# Nanobody design against a PqqD family protein from Parvimonas

Target sequence: MNDIAFIKPQSFLSWQILEDRVIIKNEKDQSYFEFKDTGFEIIRMILCEEVNIRLIVDRISKIYNVDFNVLLSDVEEFLSNLIKDKLVYI

Starting nanobody, numbered sequentially like the target: DVQLVESGGGLVQPGGSLRLSCAASGRTFSSNAMGWFRQAPGKAREFVVAIYPGGSTIDAVSLEGRFTISRDNAKNTVYLQINSLRPEDTAVYYCASSRSGSLGPIGSSSGYDYWGQGTLVTVSS

All structures and outcomes here are computed, with each effect inferred by comparing predicted complexes rather than by measurement.

## 1. S108T

S108T is a poorer predicted binder than the starting design, our first incumbent. Ser108 in the binder's CDR3 only brushes the target from Lys36 to Gly39. With threonine the complex cannot be modelled reliably, so it is unclear why an extra methyl group matters.

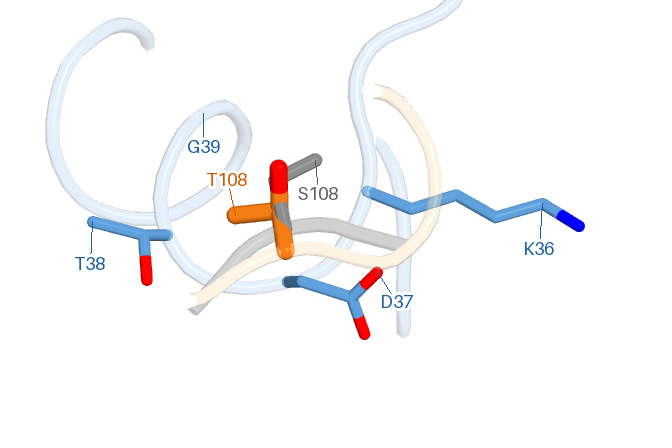
S108T on the incumbent's pose near target Lys36 to Gly39, with the old side chain gray, the new one orange and target residues blue. Throughout, dashed lines are the polar contacts of just the one model drawn; a bond that most other predictions lack is treated as absent in the text.

## 2. S56F + I58N + D59V + I106L

S56F + I58N + D59V + I106L scores far below the incumbent. In CDR2, Ser56 grazes target Val70, Ile58 rests against target Tyr64 and Val66, and Asp59 hydrogen-bonds to target Asn65. In CDR3, Ile106 lies against target Tyr64, Val66, Leu71 and Asp74. The variant has no dependable pose, and no single edit can be blamed.

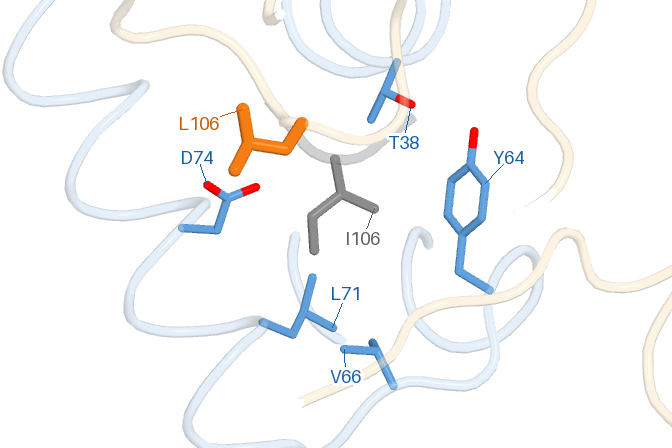
I106L on the incumbent's pose, with target Thr38, Tyr64, Val66, Leu71 and Asp74.

## 3. T57Y

With T57Y, the design scores below the incumbent. Thr57 in CDR2 makes only glancing contact with target Asn65 and Val66. Tyrosine is much bulkier, but its placement is uncertain and the contacts offer no explanation.

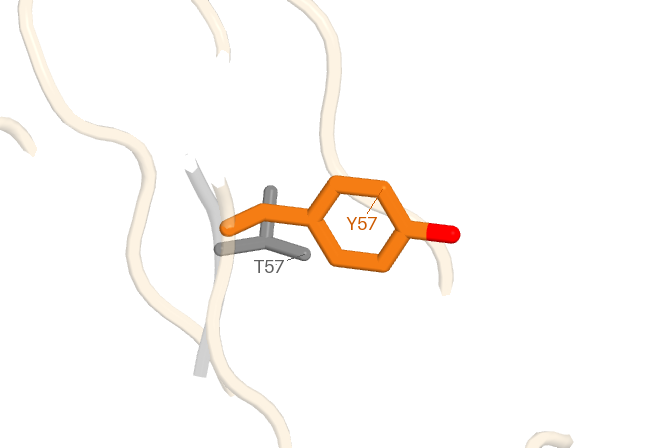
T57Y, with no target residue close enough to be drawn.

## 4. I58N + L103R + S109I + S110L

The variant I58N + L103R + S109I + S110L is a poorer predicted binder. Binder Leu103 just reaches target Asp74, and binder Ser110 has no consistent contact. The other edits remove the serine hydroxyl that bonds to target Asp37 and put a polar amide against target Tyr64 and Val66. Either could be costly, but no trustworthy pose emerges.

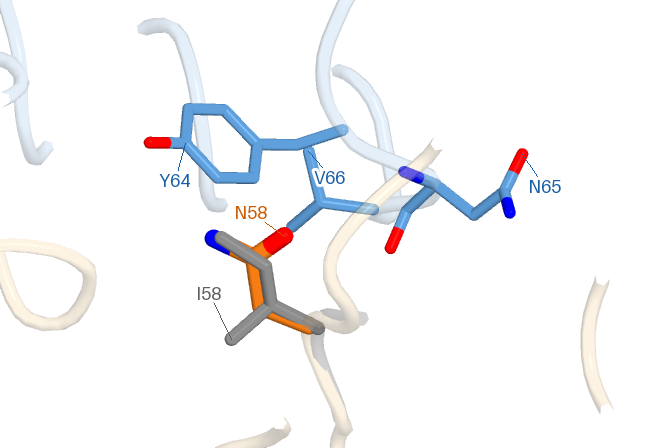
I58N on the incumbent's pose, with target Tyr64, Asn65 and Val66.

## 5. G107N

G107N falls far below the incumbent in the predictions. Gly107 in CDR3 sits lightly against target Asp37, Thr38 and Tyr64. Asparagine may have the wrong shape or polarity for this spot, though the model is too uncertain to show it.

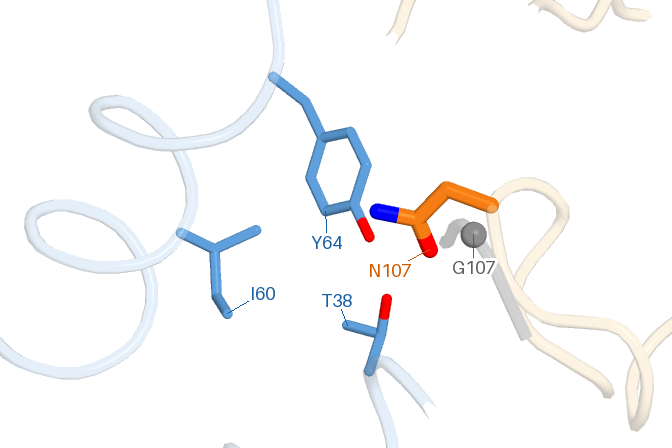
G107N on the incumbent's pose, with target Thr38, Ile60 and Tyr64.

## 6. D59T

D59T makes a far poorer predicted binder. Binder Asp59 holds target Asn65 through both backbone and side-chain hydrogen bonds. Threonine keeps the backbone groups but loses the carboxylate, a good acceptor for an asparagine amide. That loss may be why the variant finds no reliable pose.

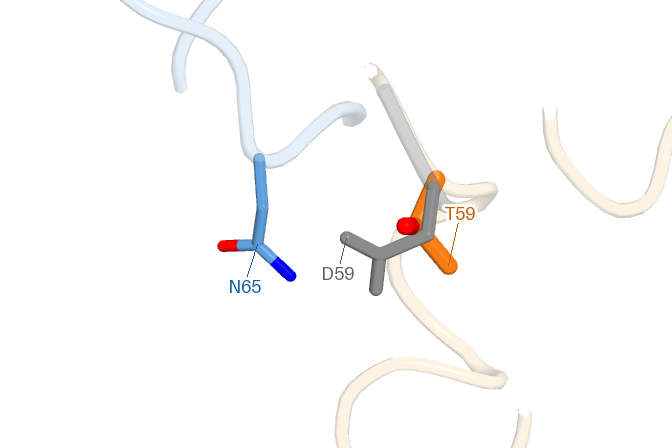
D59T on the incumbent's pose, beside target Asn65.

## 7. D59S

D59S also scores far below the incumbent. Its pose is again unresolved. Serine is unbranched, so threonine's branching is unlikely to be the whole problem at this binder position. More probably, a short hydroxyl side chain cannot match aspartate's reach or charge beside target Asn65.

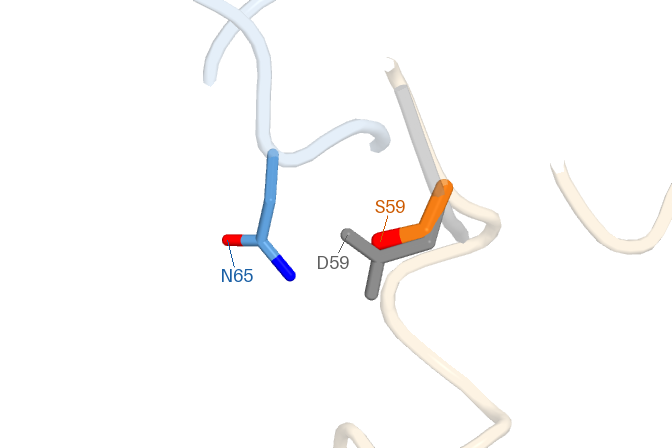
D59S on the incumbent's pose, beside target Asn65.

## 8. S102A + G107T

S102A + G107T is a better predicted binder and becomes the incumbent. Binder position 102 trades its hydrogen bond to target Glu77 for a backbone bond to target Asn81. Where glycine hardly made contact, binder Thr107 bonds to target Thr38 through both backbone and side chain and leans on target Tyr64.

Binder Ser108 also engages target Lys36 and Thr38, and binder Ser56 meets target Val70, while binder Pro105 and Ile106 lose some contacts. Threonine's hydroxyl and methyl plausibly suit this half-polar site better than asparagine's amide, but the two edits are not tested separately.

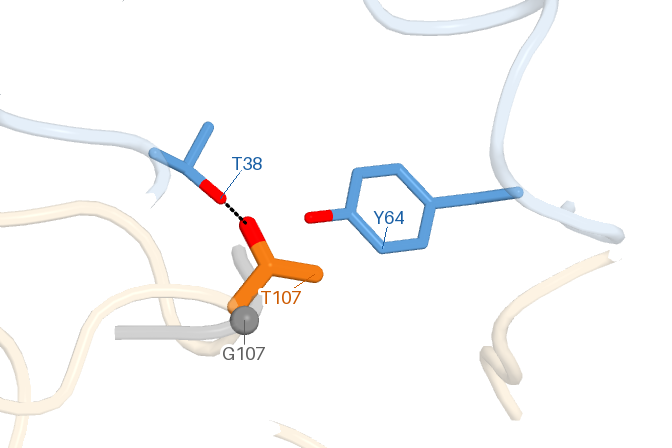
G107T, with target Thr38 and Tyr64.

## 9. I58L

I58L scores far below the new incumbent. Binder Ile58 nestles against target Tyr64 and Val66, whereas the leucine variant cannot be placed with confidence. The two side chains have the same size and similar hydrophobicity, which suggests that isoleucine's shape matters, either for the fit or for the conformation of CDR2.

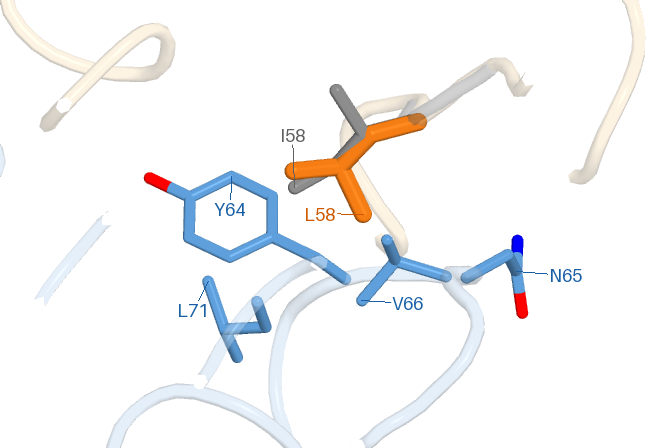
I58L on the incumbent's pose, with target Tyr64, Asn65, Val66 and Leu71.

## 10. I58A + T107F

Together, I58A + T107F give a poorer predicted binder. Binder Ala58 keeps target Val66 but no longer reaches Tyr64, and binder Ser56 loses target Val70. Binder Phe107 spreads across target Thr38, Ile60, Tyr64 and Leu71 and retains the backbone bond to Thr38, but has no hydroxyl for the side-chain bond. The added packing apparently does not offset these losses.

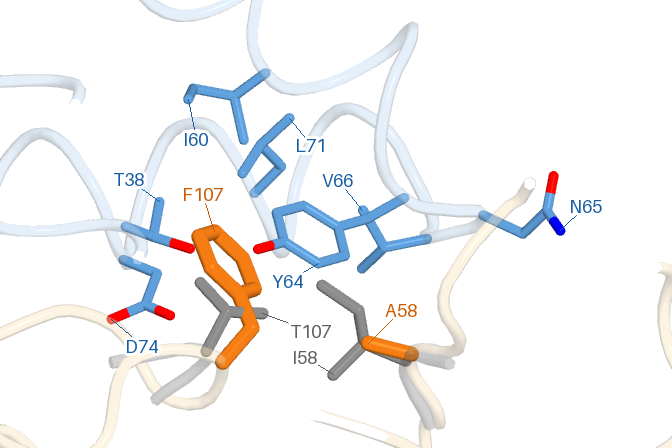
I58A + T107F, with target residues including Thr38, Ile60, Tyr64, Val66 and Leu71.

## 11. T57Q

T57Q scores about level with the incumbent and is not kept. Like threonine, binder Gln57 only skims target Asn65 and Val66. The backbone bond from binder Thr107 to target Thr38 disappears without evident cost. This peripheral position seems to tolerate a flexible polar side chain, although tyrosine fared worse.

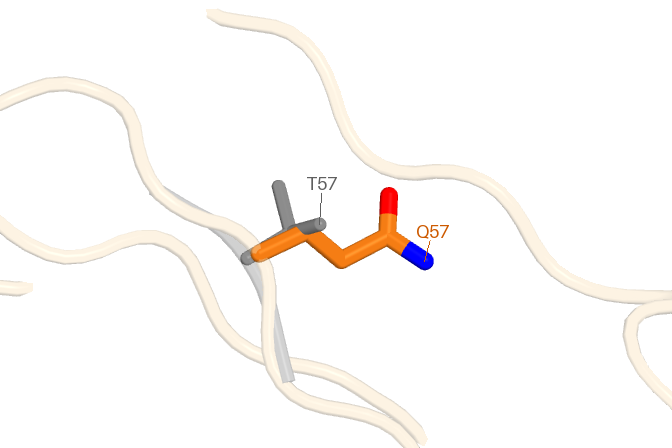
T57Q, with no target residue close enough to be drawn.

## 12. G101P + A102G + G104F + P105W

G101P + A102G + G104F + P105W scores above the incumbent and replaces it. The pose shifts. In CDR3, Gly104 had scarcely met target Phe78, whereas Phe104 settles among target Thr38, Ile42, Asp74, Val75 and Phe78. Binder Pro105 had lain against Thr38 and Phe78, but neither Trp105 nor Pro101 makes lasting contact. Binder Gly102 gives up the bond to target Asn81.

Binder Leu103 now reaches target Thr38 and Ile60, and framework Val61 gains target Lys62, while binder Tyr52, Ser56 and Ala60 lose contacts. Burying an aromatic ring among largely nonpolar helix residues is a plausible source of the gain, though the other edits may help shape the loop.

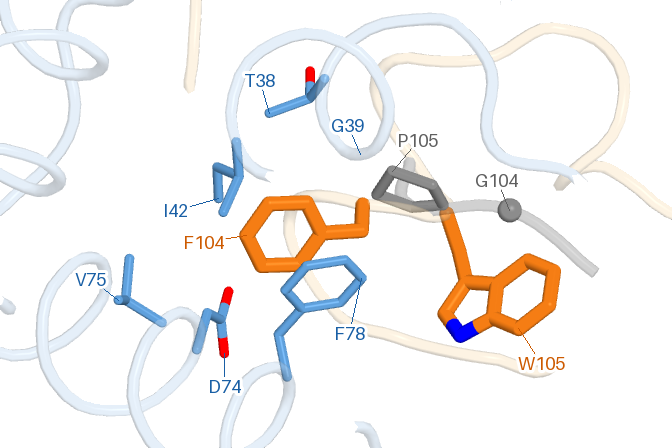
G104F and P105W, with the old binder laid onto the new pose and target Thr38, Gly39, Ile42, Asp74, Val75 and Phe78.

## 13. I58L + P101G + F104G + T107I

I58L + P101G + F104G + T107I is a far poorer predicted binder. The edits strip the binder of the ring beside target Phe78 and the hydroxyl that bonds to target Thr38, and they loosen CDR3 with glycines. No credible pose results. Since I58L was already very costly alone, the other edits cannot be judged individually.

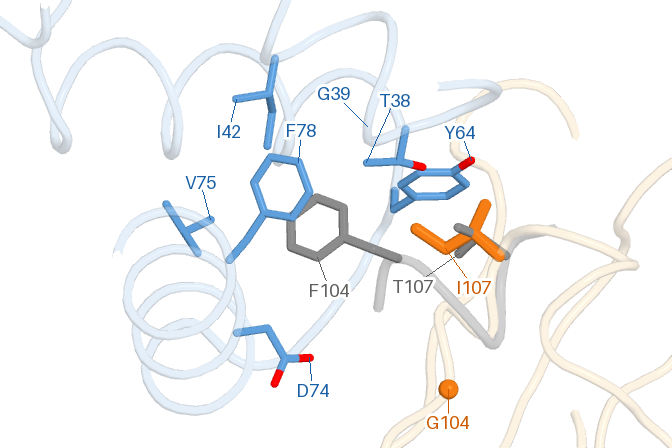
F104G and T107I on the incumbent's pose, with target residues including Thr38, Ile42, Tyr64, Val75 and Phe78.

## 14. L103F

On its own, L103F scores below the incumbent. Binder Leu103 contacts target Thr38, Ile60 and Asp74, with a backbone bond to Asp74. Phenylalanine keeps all of this and adds target Tyr64 and Leu71, so the contacts do not explain the drop. The rigid ring may fit less comfortably despite touching more of the target.

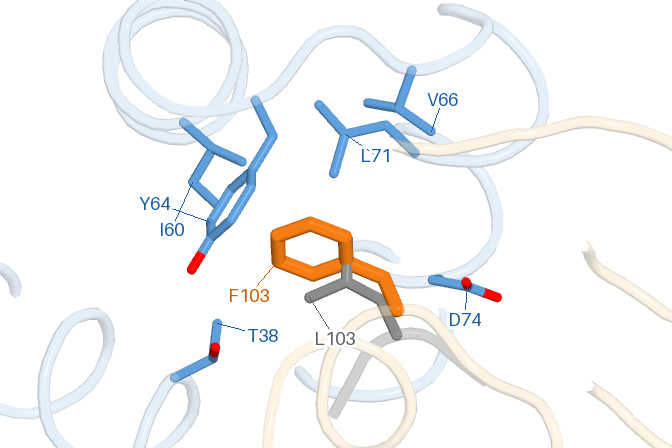
L103F, with target Thr38, Ile60, Tyr64, Val66, Leu71 and Asp74.

## 15. G102A + S108I

G102A + S108I yields a far poorer predicted binder. At binder position 102, alanine grazes target Asp74 just as glycine does. Binder Ile108 stays against target Asp37 but cannot make serine's hydrogen bond, leaving a hydrocarbon beside a carboxylate. Binder Thr107 also loses its bond to target Thr38, and binder Leu103 loses target Ile60. S108I is the likelier cause, but it is not isolated.

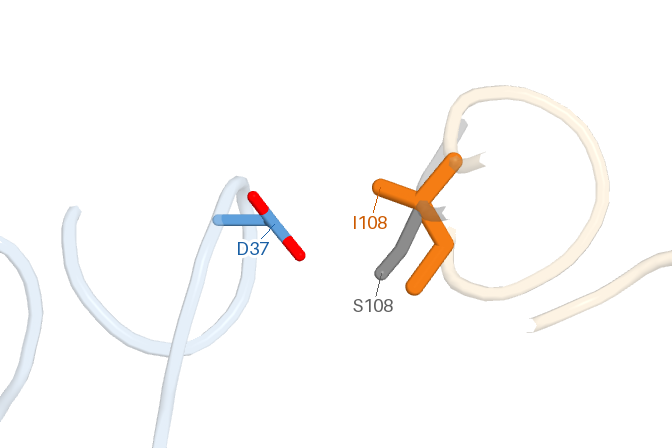
S108I, beside target Asp37.

## 16. G102N

G102N is a better predicted binder and takes over as incumbent. Glycine at this CDR3 position hardly engages target Asp74. Asparagine lies against that residue and hydrogen-bonds to its backbone and to target Glu77. A neutral amide that donates hydrogen bonds is well suited to this acidic stretch of helix, which probably explains the gain. Nearby, binder Leu103 exchanges target Thr38 for Leu71, and binder Phe104 moves off Asp74.

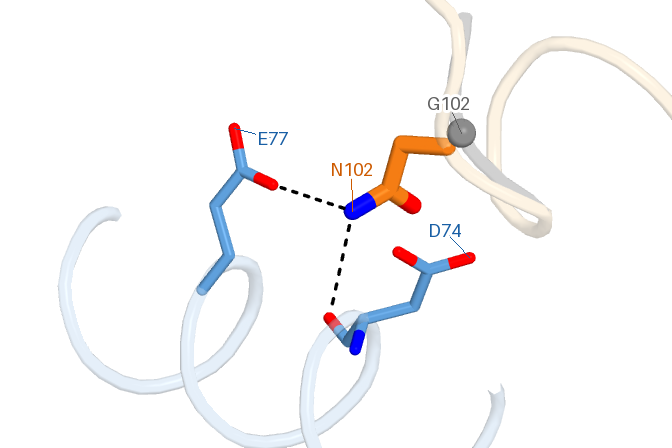
G102N, with target Asp74 and Glu77.

## 17. L103F + F104G + W105L + T107I

L103F + F104G + W105L + T107I scores far below the incumbent. Binder Phe103 holds none of leucine's contacts, and binder Gly104 vacates the hydrophobic site, merely brushing target Asp74 and Glu77. Binder Leu105 partly fills in against target Thr38, Ile42 and Phe78. Binder Ile107 touches target Thr38 and Tyr64 but lacks threonine's hydrogen bond.

Binder Asn102 loses its bonds too, despite being unedited. New contacts from binder Ala60, Ile106 and Ser109 do not appear to compensate for this rearrangement of CDR3.

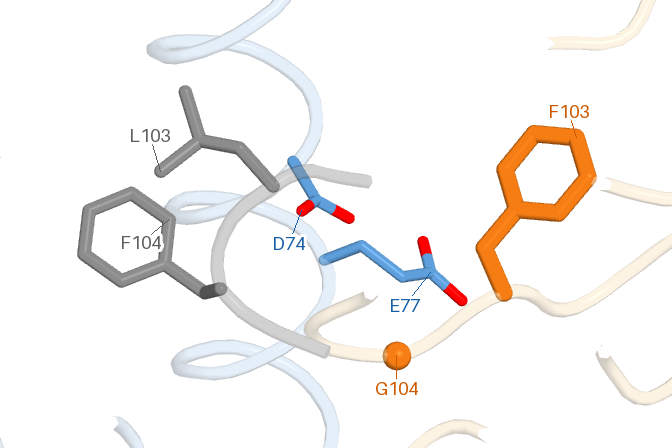
L103F and F104G, with the old binder laid onto the new pose and target Asp74 and Glu77.

## The best design and what the target favors

Variant 16 is the best design. It carries G101P + S102N + G104F + P105W + G107T relative to the start and is a far better predicted binder, with a confidently modelled interface.

Final sequence: DVQLVESGGGLVQPGGSLRLSCAASGRTFSSNAMGWFRQAPGKAREFVVAIYPGGSTIDAVSLEGRFTISRDNAKNTVYLQINSLRPEDTAVYYCASSRSPNLFWITSSSGYDYWGQGTLVTVSS

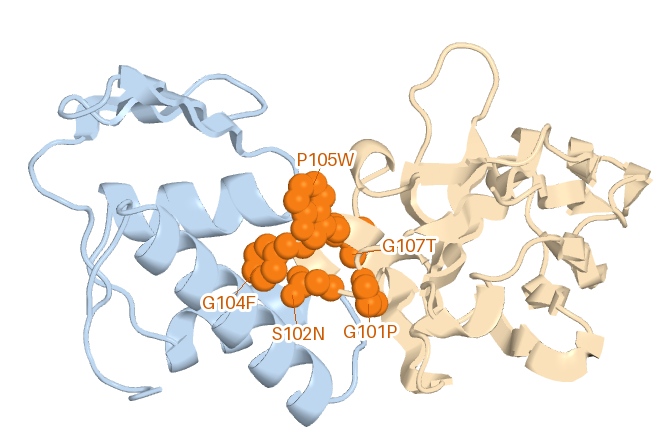
The final complex, with the target pale blue, the binder pale orange and side chains that differ from the start as orange spheres.

The predictions favor a binder that holds two neighboring areas. At the target loop around Tyr64, they favor Ile58 against Tyr64 and Val66, and Asp59 bonded to Asn65. Framework Phe47 and Val61 also press on target Tyr64, and CDR2 Tyr52 meets target Val70 and Asp74, although none of these three is varied.

On the target's helices, the predictions favor CDR3 placing an aromatic Phe104 among Thr38, Gly39, Ile42, Ile60, Val75 and Phe78, with an aliphatic Leu103 against Ile60 and Leu71. Small polar binder side chains line the rim: Asn102 for target Asp74 and Glu77, Thr107 for target Thr38, and Ser108 for target Asp37. The support for Phe104 and Thr107 comes only from combined edits.

In the binder, the predictions argue against replacing Ile58 or Asp59, even conservatively, and against tyrosine at 57, phenylalanine at 103, asparagine at 107 and threonine at 108. Variants that swap the hydroxyls at 107 or 108 for hydrophobic groups also score lower, though always alongside other edits.